# Shaping a minibinder for a DUF2059 protein

A phenylalanine at the end of a helix marks this site on the DUF2059 domain-containing protein from a Myxococcales bacterium, a largely nonpolar surface dotted with lysines. All structures and binding effects here are computed, not measured, and may be mistaken.

Target sequence: MGALSDKLLGDSRTKVEADCVRVIEDEVASKRGATGLAVKAAFKMITAFKRDIVPDAVHHLLPDFVTQLEPIYAEFTAAGSGDIASYCTRNGDRIAEALLGITDQRAESSKHGTLVKAYKKLRPQGKKHVEAAMPRIGAMLAANGC

Starting 65-residue minibinder, the first parent sequence: SERERELRAGRKYLAEVRALARRARERGDPHAEEYEESVPMLGFLLLDISGQEKAVREFEEILRE

## 1. What do E34L and I49P do?

Binder E34 grazes target Q125, while I49, in a loop, rests on target A57 and L61. The mutant is predicted to bind more weakly and has no reliable pose. Proline may distort the loop, though neither substitution is tested alone.

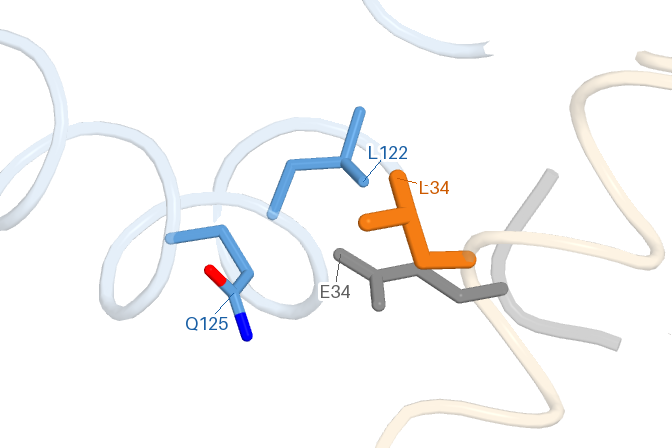
E34L near L122 and Q125, with the old side chain gray, the new orange and target residues blue. Here and below, any dashes link polar atoms that lie close in one sampled model; the text goes by what most predictions agree on, which may be fewer bonds.

## 2. How about Y13A with E37L?

In the binder's first helix, Y13 lies against target M45 and I46; in its second, E37 forms a salt bridge with target K121. Predicted affinity rises sharply, and this becomes the parent sequence.

The pose shifts: A13 meets target K44 and M45, and L37 meets target A118, K121 and L122. Alanine may let the helix settle closer while leucine covers a nonpolar patch, but their contributions cannot be separated.

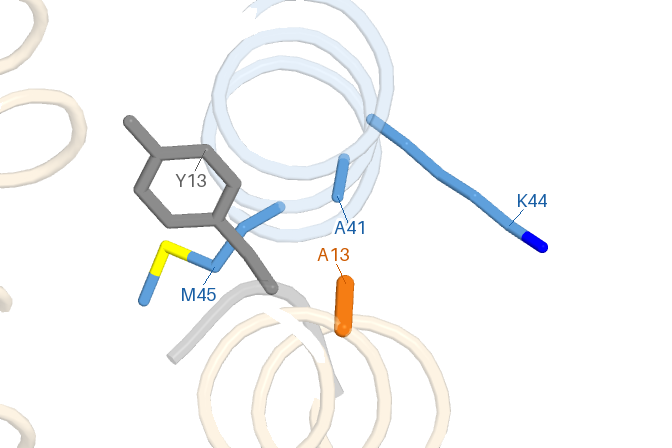
Y13A by target A41, K44 and M45, with the old binder laid onto the new pose.

## 3. What follows from Y35F and P40E?

Binder Y35 touches target A34, T35 and A38; P40 has no steady partner. Computed binding goes down. F35 contacts target L37 and A38, and E40 reaches target L115, plausibly an awkward neighbor for a charge.

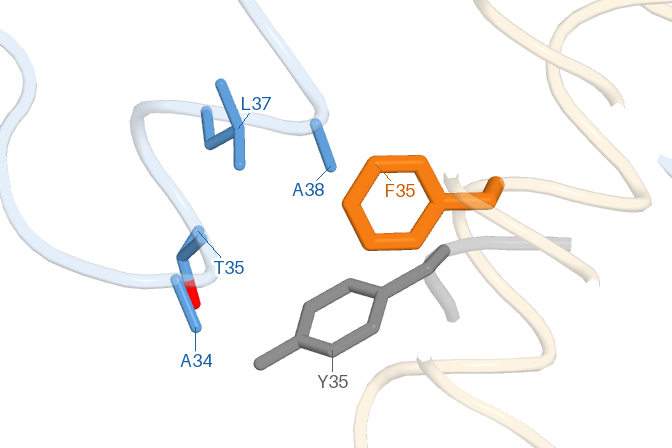
Y35F among target A34, T35, L37 and A38.

## 4. What if F44W and L45F enlarge the second helix's side chains?

Binder F44 sits on target L115, and L45 on target T103 and Y119. Predicted affinity decreases. W44 spreads across more of the target and hydrogen-bonds to its S110, while F45 trades target Y119 for L61. These contacts do not explain the loss.

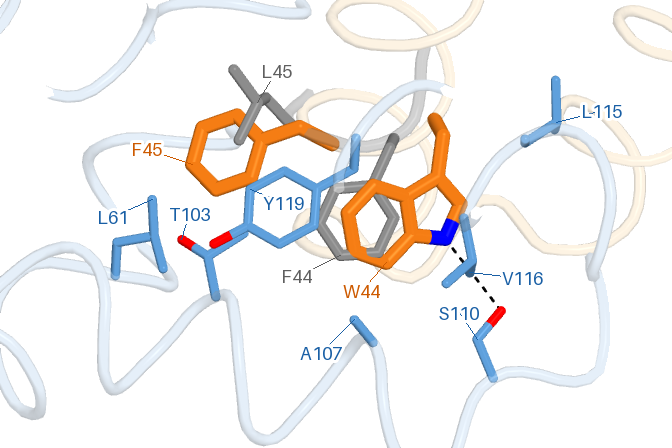
F44W and L45F with target L61, T103, S110, L115 and Y119.

## 5. How do E58K and F59Q fare?

Both third-helix residues touch target F49, and F59 also meets target M45. The mutant is expected to be a much weaker binder and cannot be placed with confidence. Losing the aromatic ring, reversing the charge, or both could be responsible.

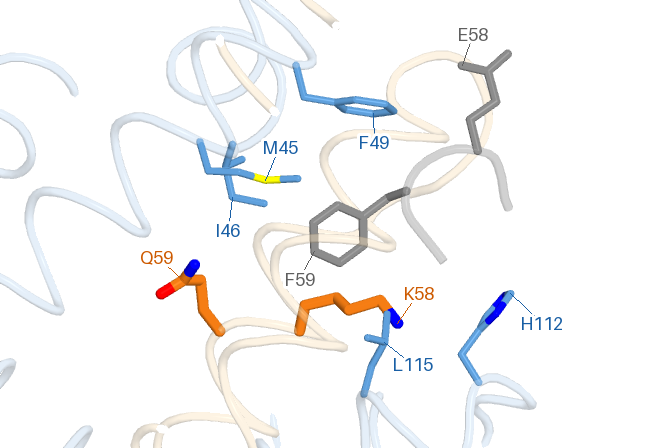
E58K and F59Q, overlaid on the parent pose, near target M45 and F49.

## 6. Do E6N and L14N matter?

Binder E6 skims target A48, F49 and R51, while L14 leans on target M45. Predicted affinity is about unchanged, and the parent sequence stays. N6 remains marginal and N14 still reaches M45, suggesting some tolerance here.

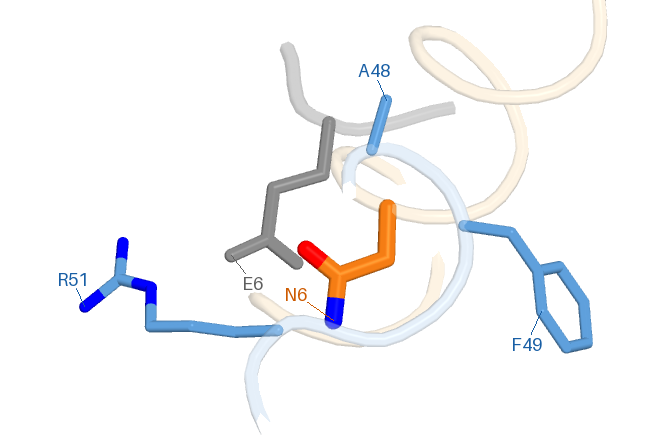
E6N beside target A48, F49 and R51.

## 7. What happens with L42F and F59V?

Binder L42 contacts target F43, and F59 covers target M45 and F49. Computed binding goes down steeply, leaving no dependable pose. Phenylalanine may crowd position 42, or valine leave a gap at 59.

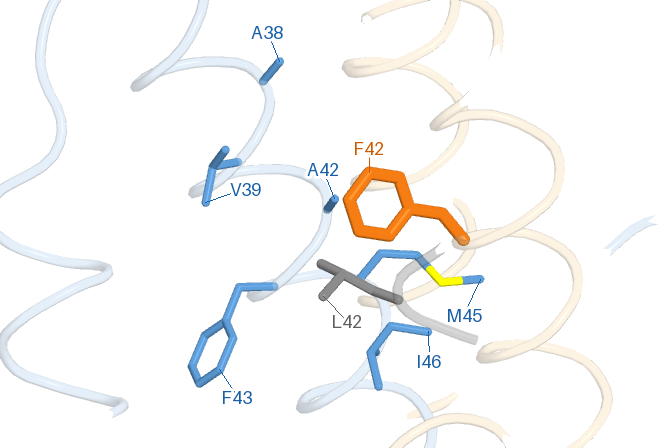
L42F, overlaid on the parent pose, near target A42, F43 and I46.

## 8. Where do A13N and L37E lead?

Binder A13 nestles against target K44 and M45, and L37 against target A118, K121 and L122. Predicted affinity falls greatly, and the placement is uncertain. These positions probably disfavor polar groups.

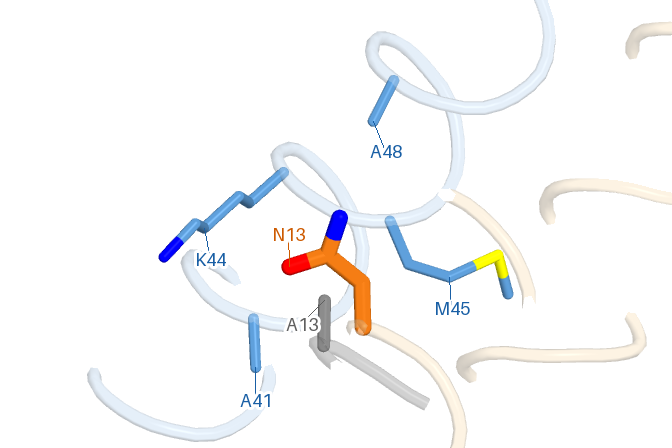
A13N beside target A41, K44, M45 and A48.

## 9. What comes of changing charges with E33Q and E60K?

Binder E33 pairs with target K121, and E60 hydrogen-bonds to target H112. The mutant is predicted to bind far more weakly. The pose moves, Q33 has no lasting contact, and K60 only brushes H112. The lost salt bridge and hydrogen bond may have helped position the binder.

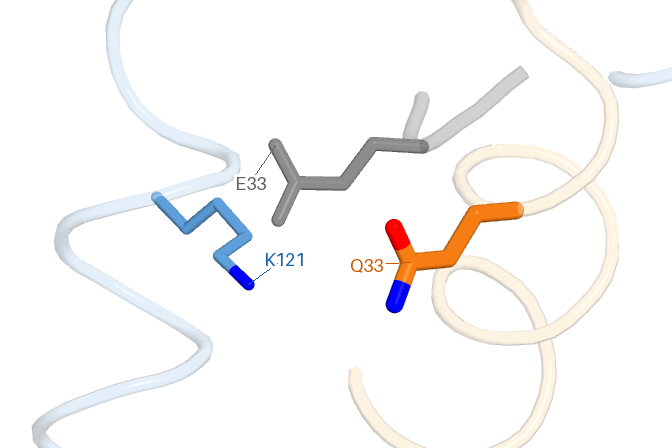
E33Q next to target K121.

## 10. And E34D together with L37E?

Binder E34 lies on target L122 and Q125, and L37 spans target A118, K121 and L122. Predicted affinity decreases sharply. Both new side chains form salt bridges with K121, apparently a poor exchange for the lost packing.

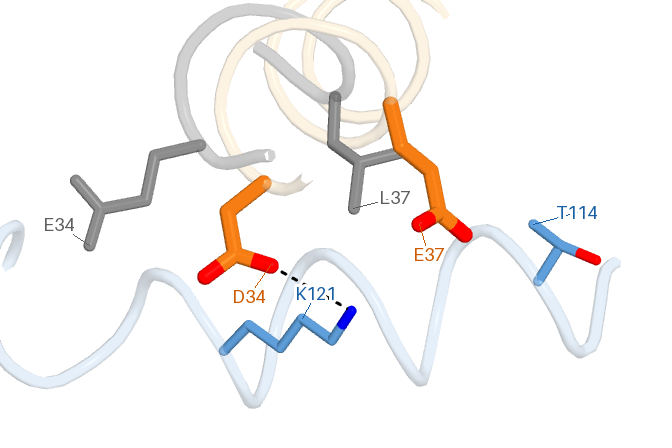
E34D and L37E by target T114 and K121, with the old binder laid onto the new pose.

## 11. What is the effect of L37V and I62T?

Binder L37 occupies that same patch, while I62 touches target F49. A much weaker binder is expected, with no trustworthy pose. The shorter side chains may not reach their partners, and both are less suited to helices.

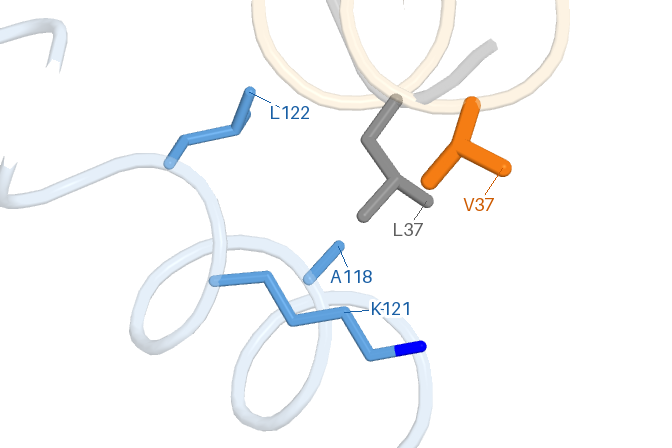
L37V facing target A118, K121 and L122.

## 12. How does the binder respond to L20K and S38W?

Binder L20 meets the target's L37, and S38 lightly touches target A38, A42 and L122. Computed binding goes far down. K20 loses steady contact, W38 reaches target L122, Q125 and G126, and binder E58 and I62 leave target F49. The bulky ring may disturb the wider fit.

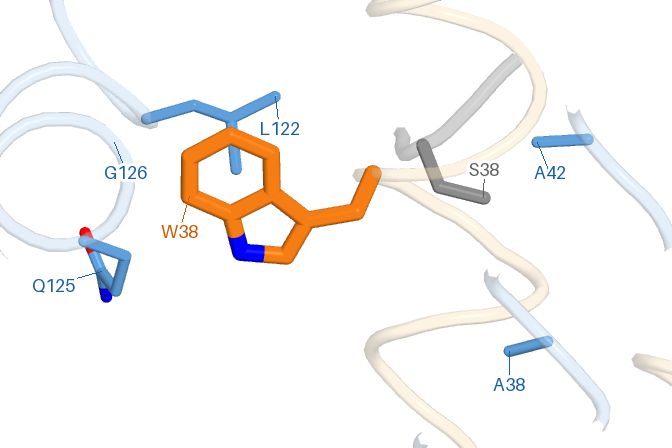
S38W among target A38, A42, L122, Q125 and G126.

## 13. What about V17M with M41F?

Binder V17 touches target A41, and M41 rests on target A118, Y119 and L122. Computed binding holds roughly level, so the parent sequence is kept. M17 adds target A38 and F41 keeps the same partners, suggesting room for larger nonpolar groups.

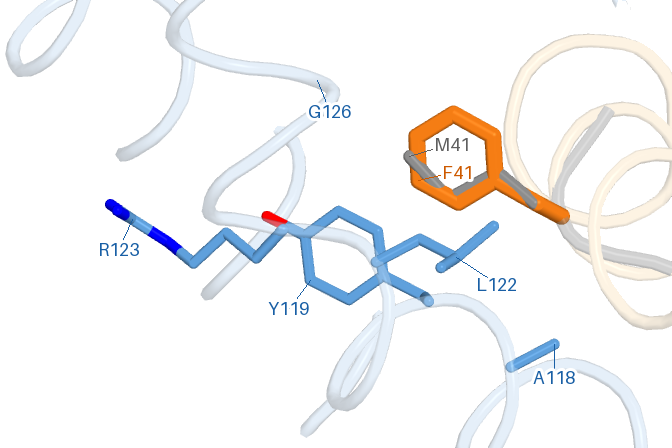
M41F against target A118, Y119 and L122.

## 14. What do F44H and I49K bring?

Binder F44 contacts target L115; I49 contacts target L61 and R106, its backbone hydrogen-bonding to the latter. Predicted affinity falls steeply, and no clear pose emerges. Both substitutions sacrifice hydrophobic character, and R106 may repel the lysine.

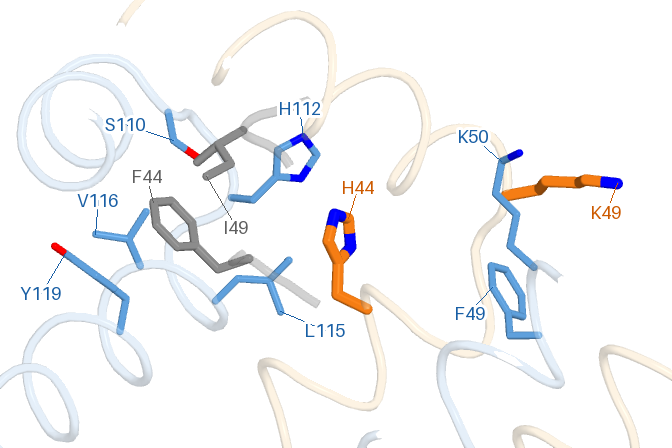
F44H and I49K, overlaid on the parent pose, with target S110, H112, L115 and Y119.

## 15. How do A55E and V56P affect the third helix?

Binder A55 sits against target F49, and V56 against target H112. The mutant is predicted to bind much more weakly, with its position unresolved. Proline could disrupt the helix, and glutamate may sit poorly beside the aromatic ring.

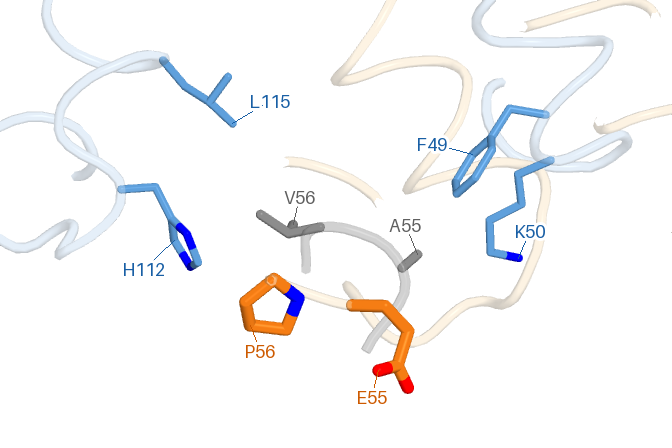
A55E and V56P, overlaid on the parent pose, near target F49, K50 and H112.

## 16. What if E34L is paired with L7K?

Binder L7 touches target F49, and E34 touches target L122 and Q125. Predicted affinity increases, making this the parent sequence.

K7 only grazes F49, while L34 lies between target T35, A38 and L122. A leucine bridging two target helices is a plausible cause, though it is not isolated. E34L also appears in mutant 1, where I49P or the different parent may account for the opposite result.

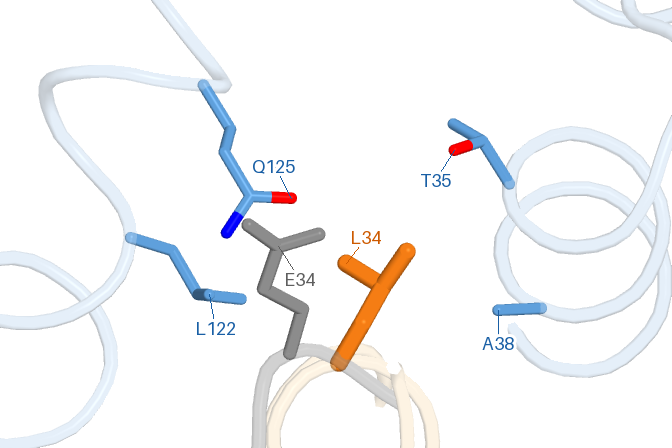
E34L among target T35, A38, L122 and Q125.

## 17. What results from L42M and F59D?

Binder L42 now contacts target A42, F43 and I46, and F59 contacts target M45, I46, F49 and L115. Computed binding goes down sharply, without a convincing pose. Burying aspartate among those nonpolar residues is probably costly.

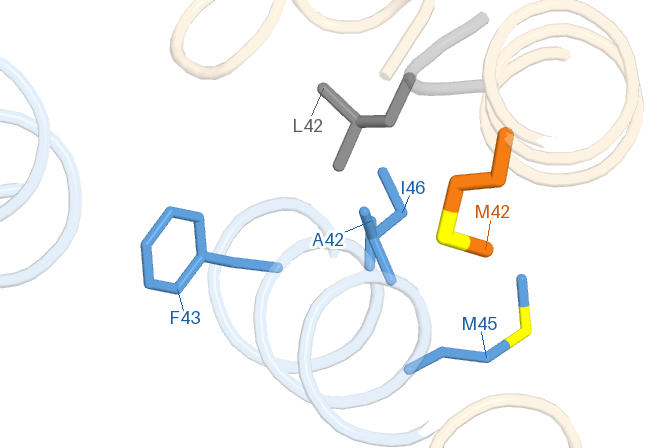
L42M beside target A42, F43, M45 and I46.

## 18. How do E16D and S38V play out?

Binder E16 forms a salt bridge with target K44, and S38 skirts target A38, A42 and L122. The mutant is expected to be a weaker binder. V38 settles on A42, but D16 loses the bridge, perhaps because aspartate is too short.

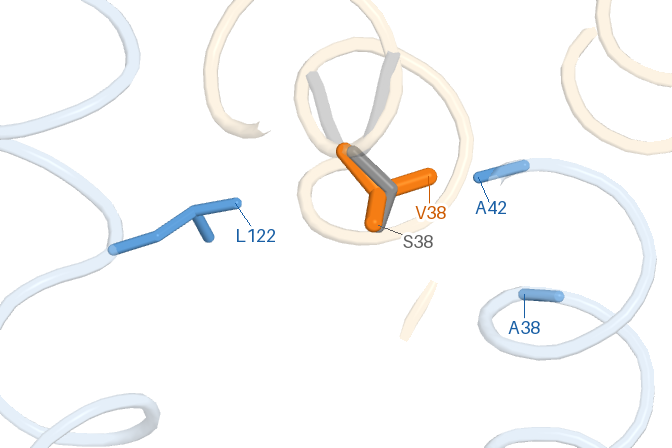
S38V near target A38, A42 and L122.

## What does this target want from a binder?

The best design is mutant 16, which carries L7K, Y13A, E34L and E37L and is predicted to bind far more tightly than the start, with a confidently modelled interface.

Final sequence: SEREREKRAGRKALAEVRALARRARERGDPHAELYELSVPMLGFLLLDISGQEKAVREFEEILRE

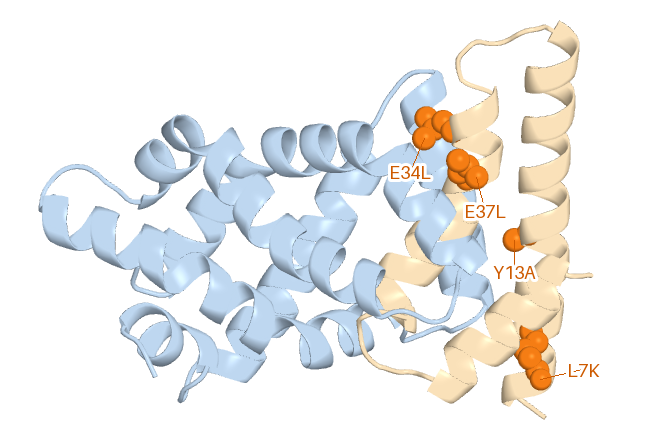
The final complex, with the target pale blue, the binder pale orange and side chains changed from the start as orange spheres.

The predictions favor a broad nonpolar face. On the binder, that means leucines at 34 and 37 around target L122, a small residue at 13 against target M45, and F59 and I62 beside target F49. Binder L42, F44, L45 and I49 extend this surface. Around it, the predictions favor keeping glutamates at 16, 33 and 60, facing target K44, K121 and H112 respectively.

They disfavor trading the binder's L37 for a salt bridge or a shorter side chain, replacing F59, adding bulk at 38, or putting proline at 49 or 56. Extra contacts alone do not ensure tighter predicted binding. Because every mutant carries two substitutions, each preference at a single position remains an inference.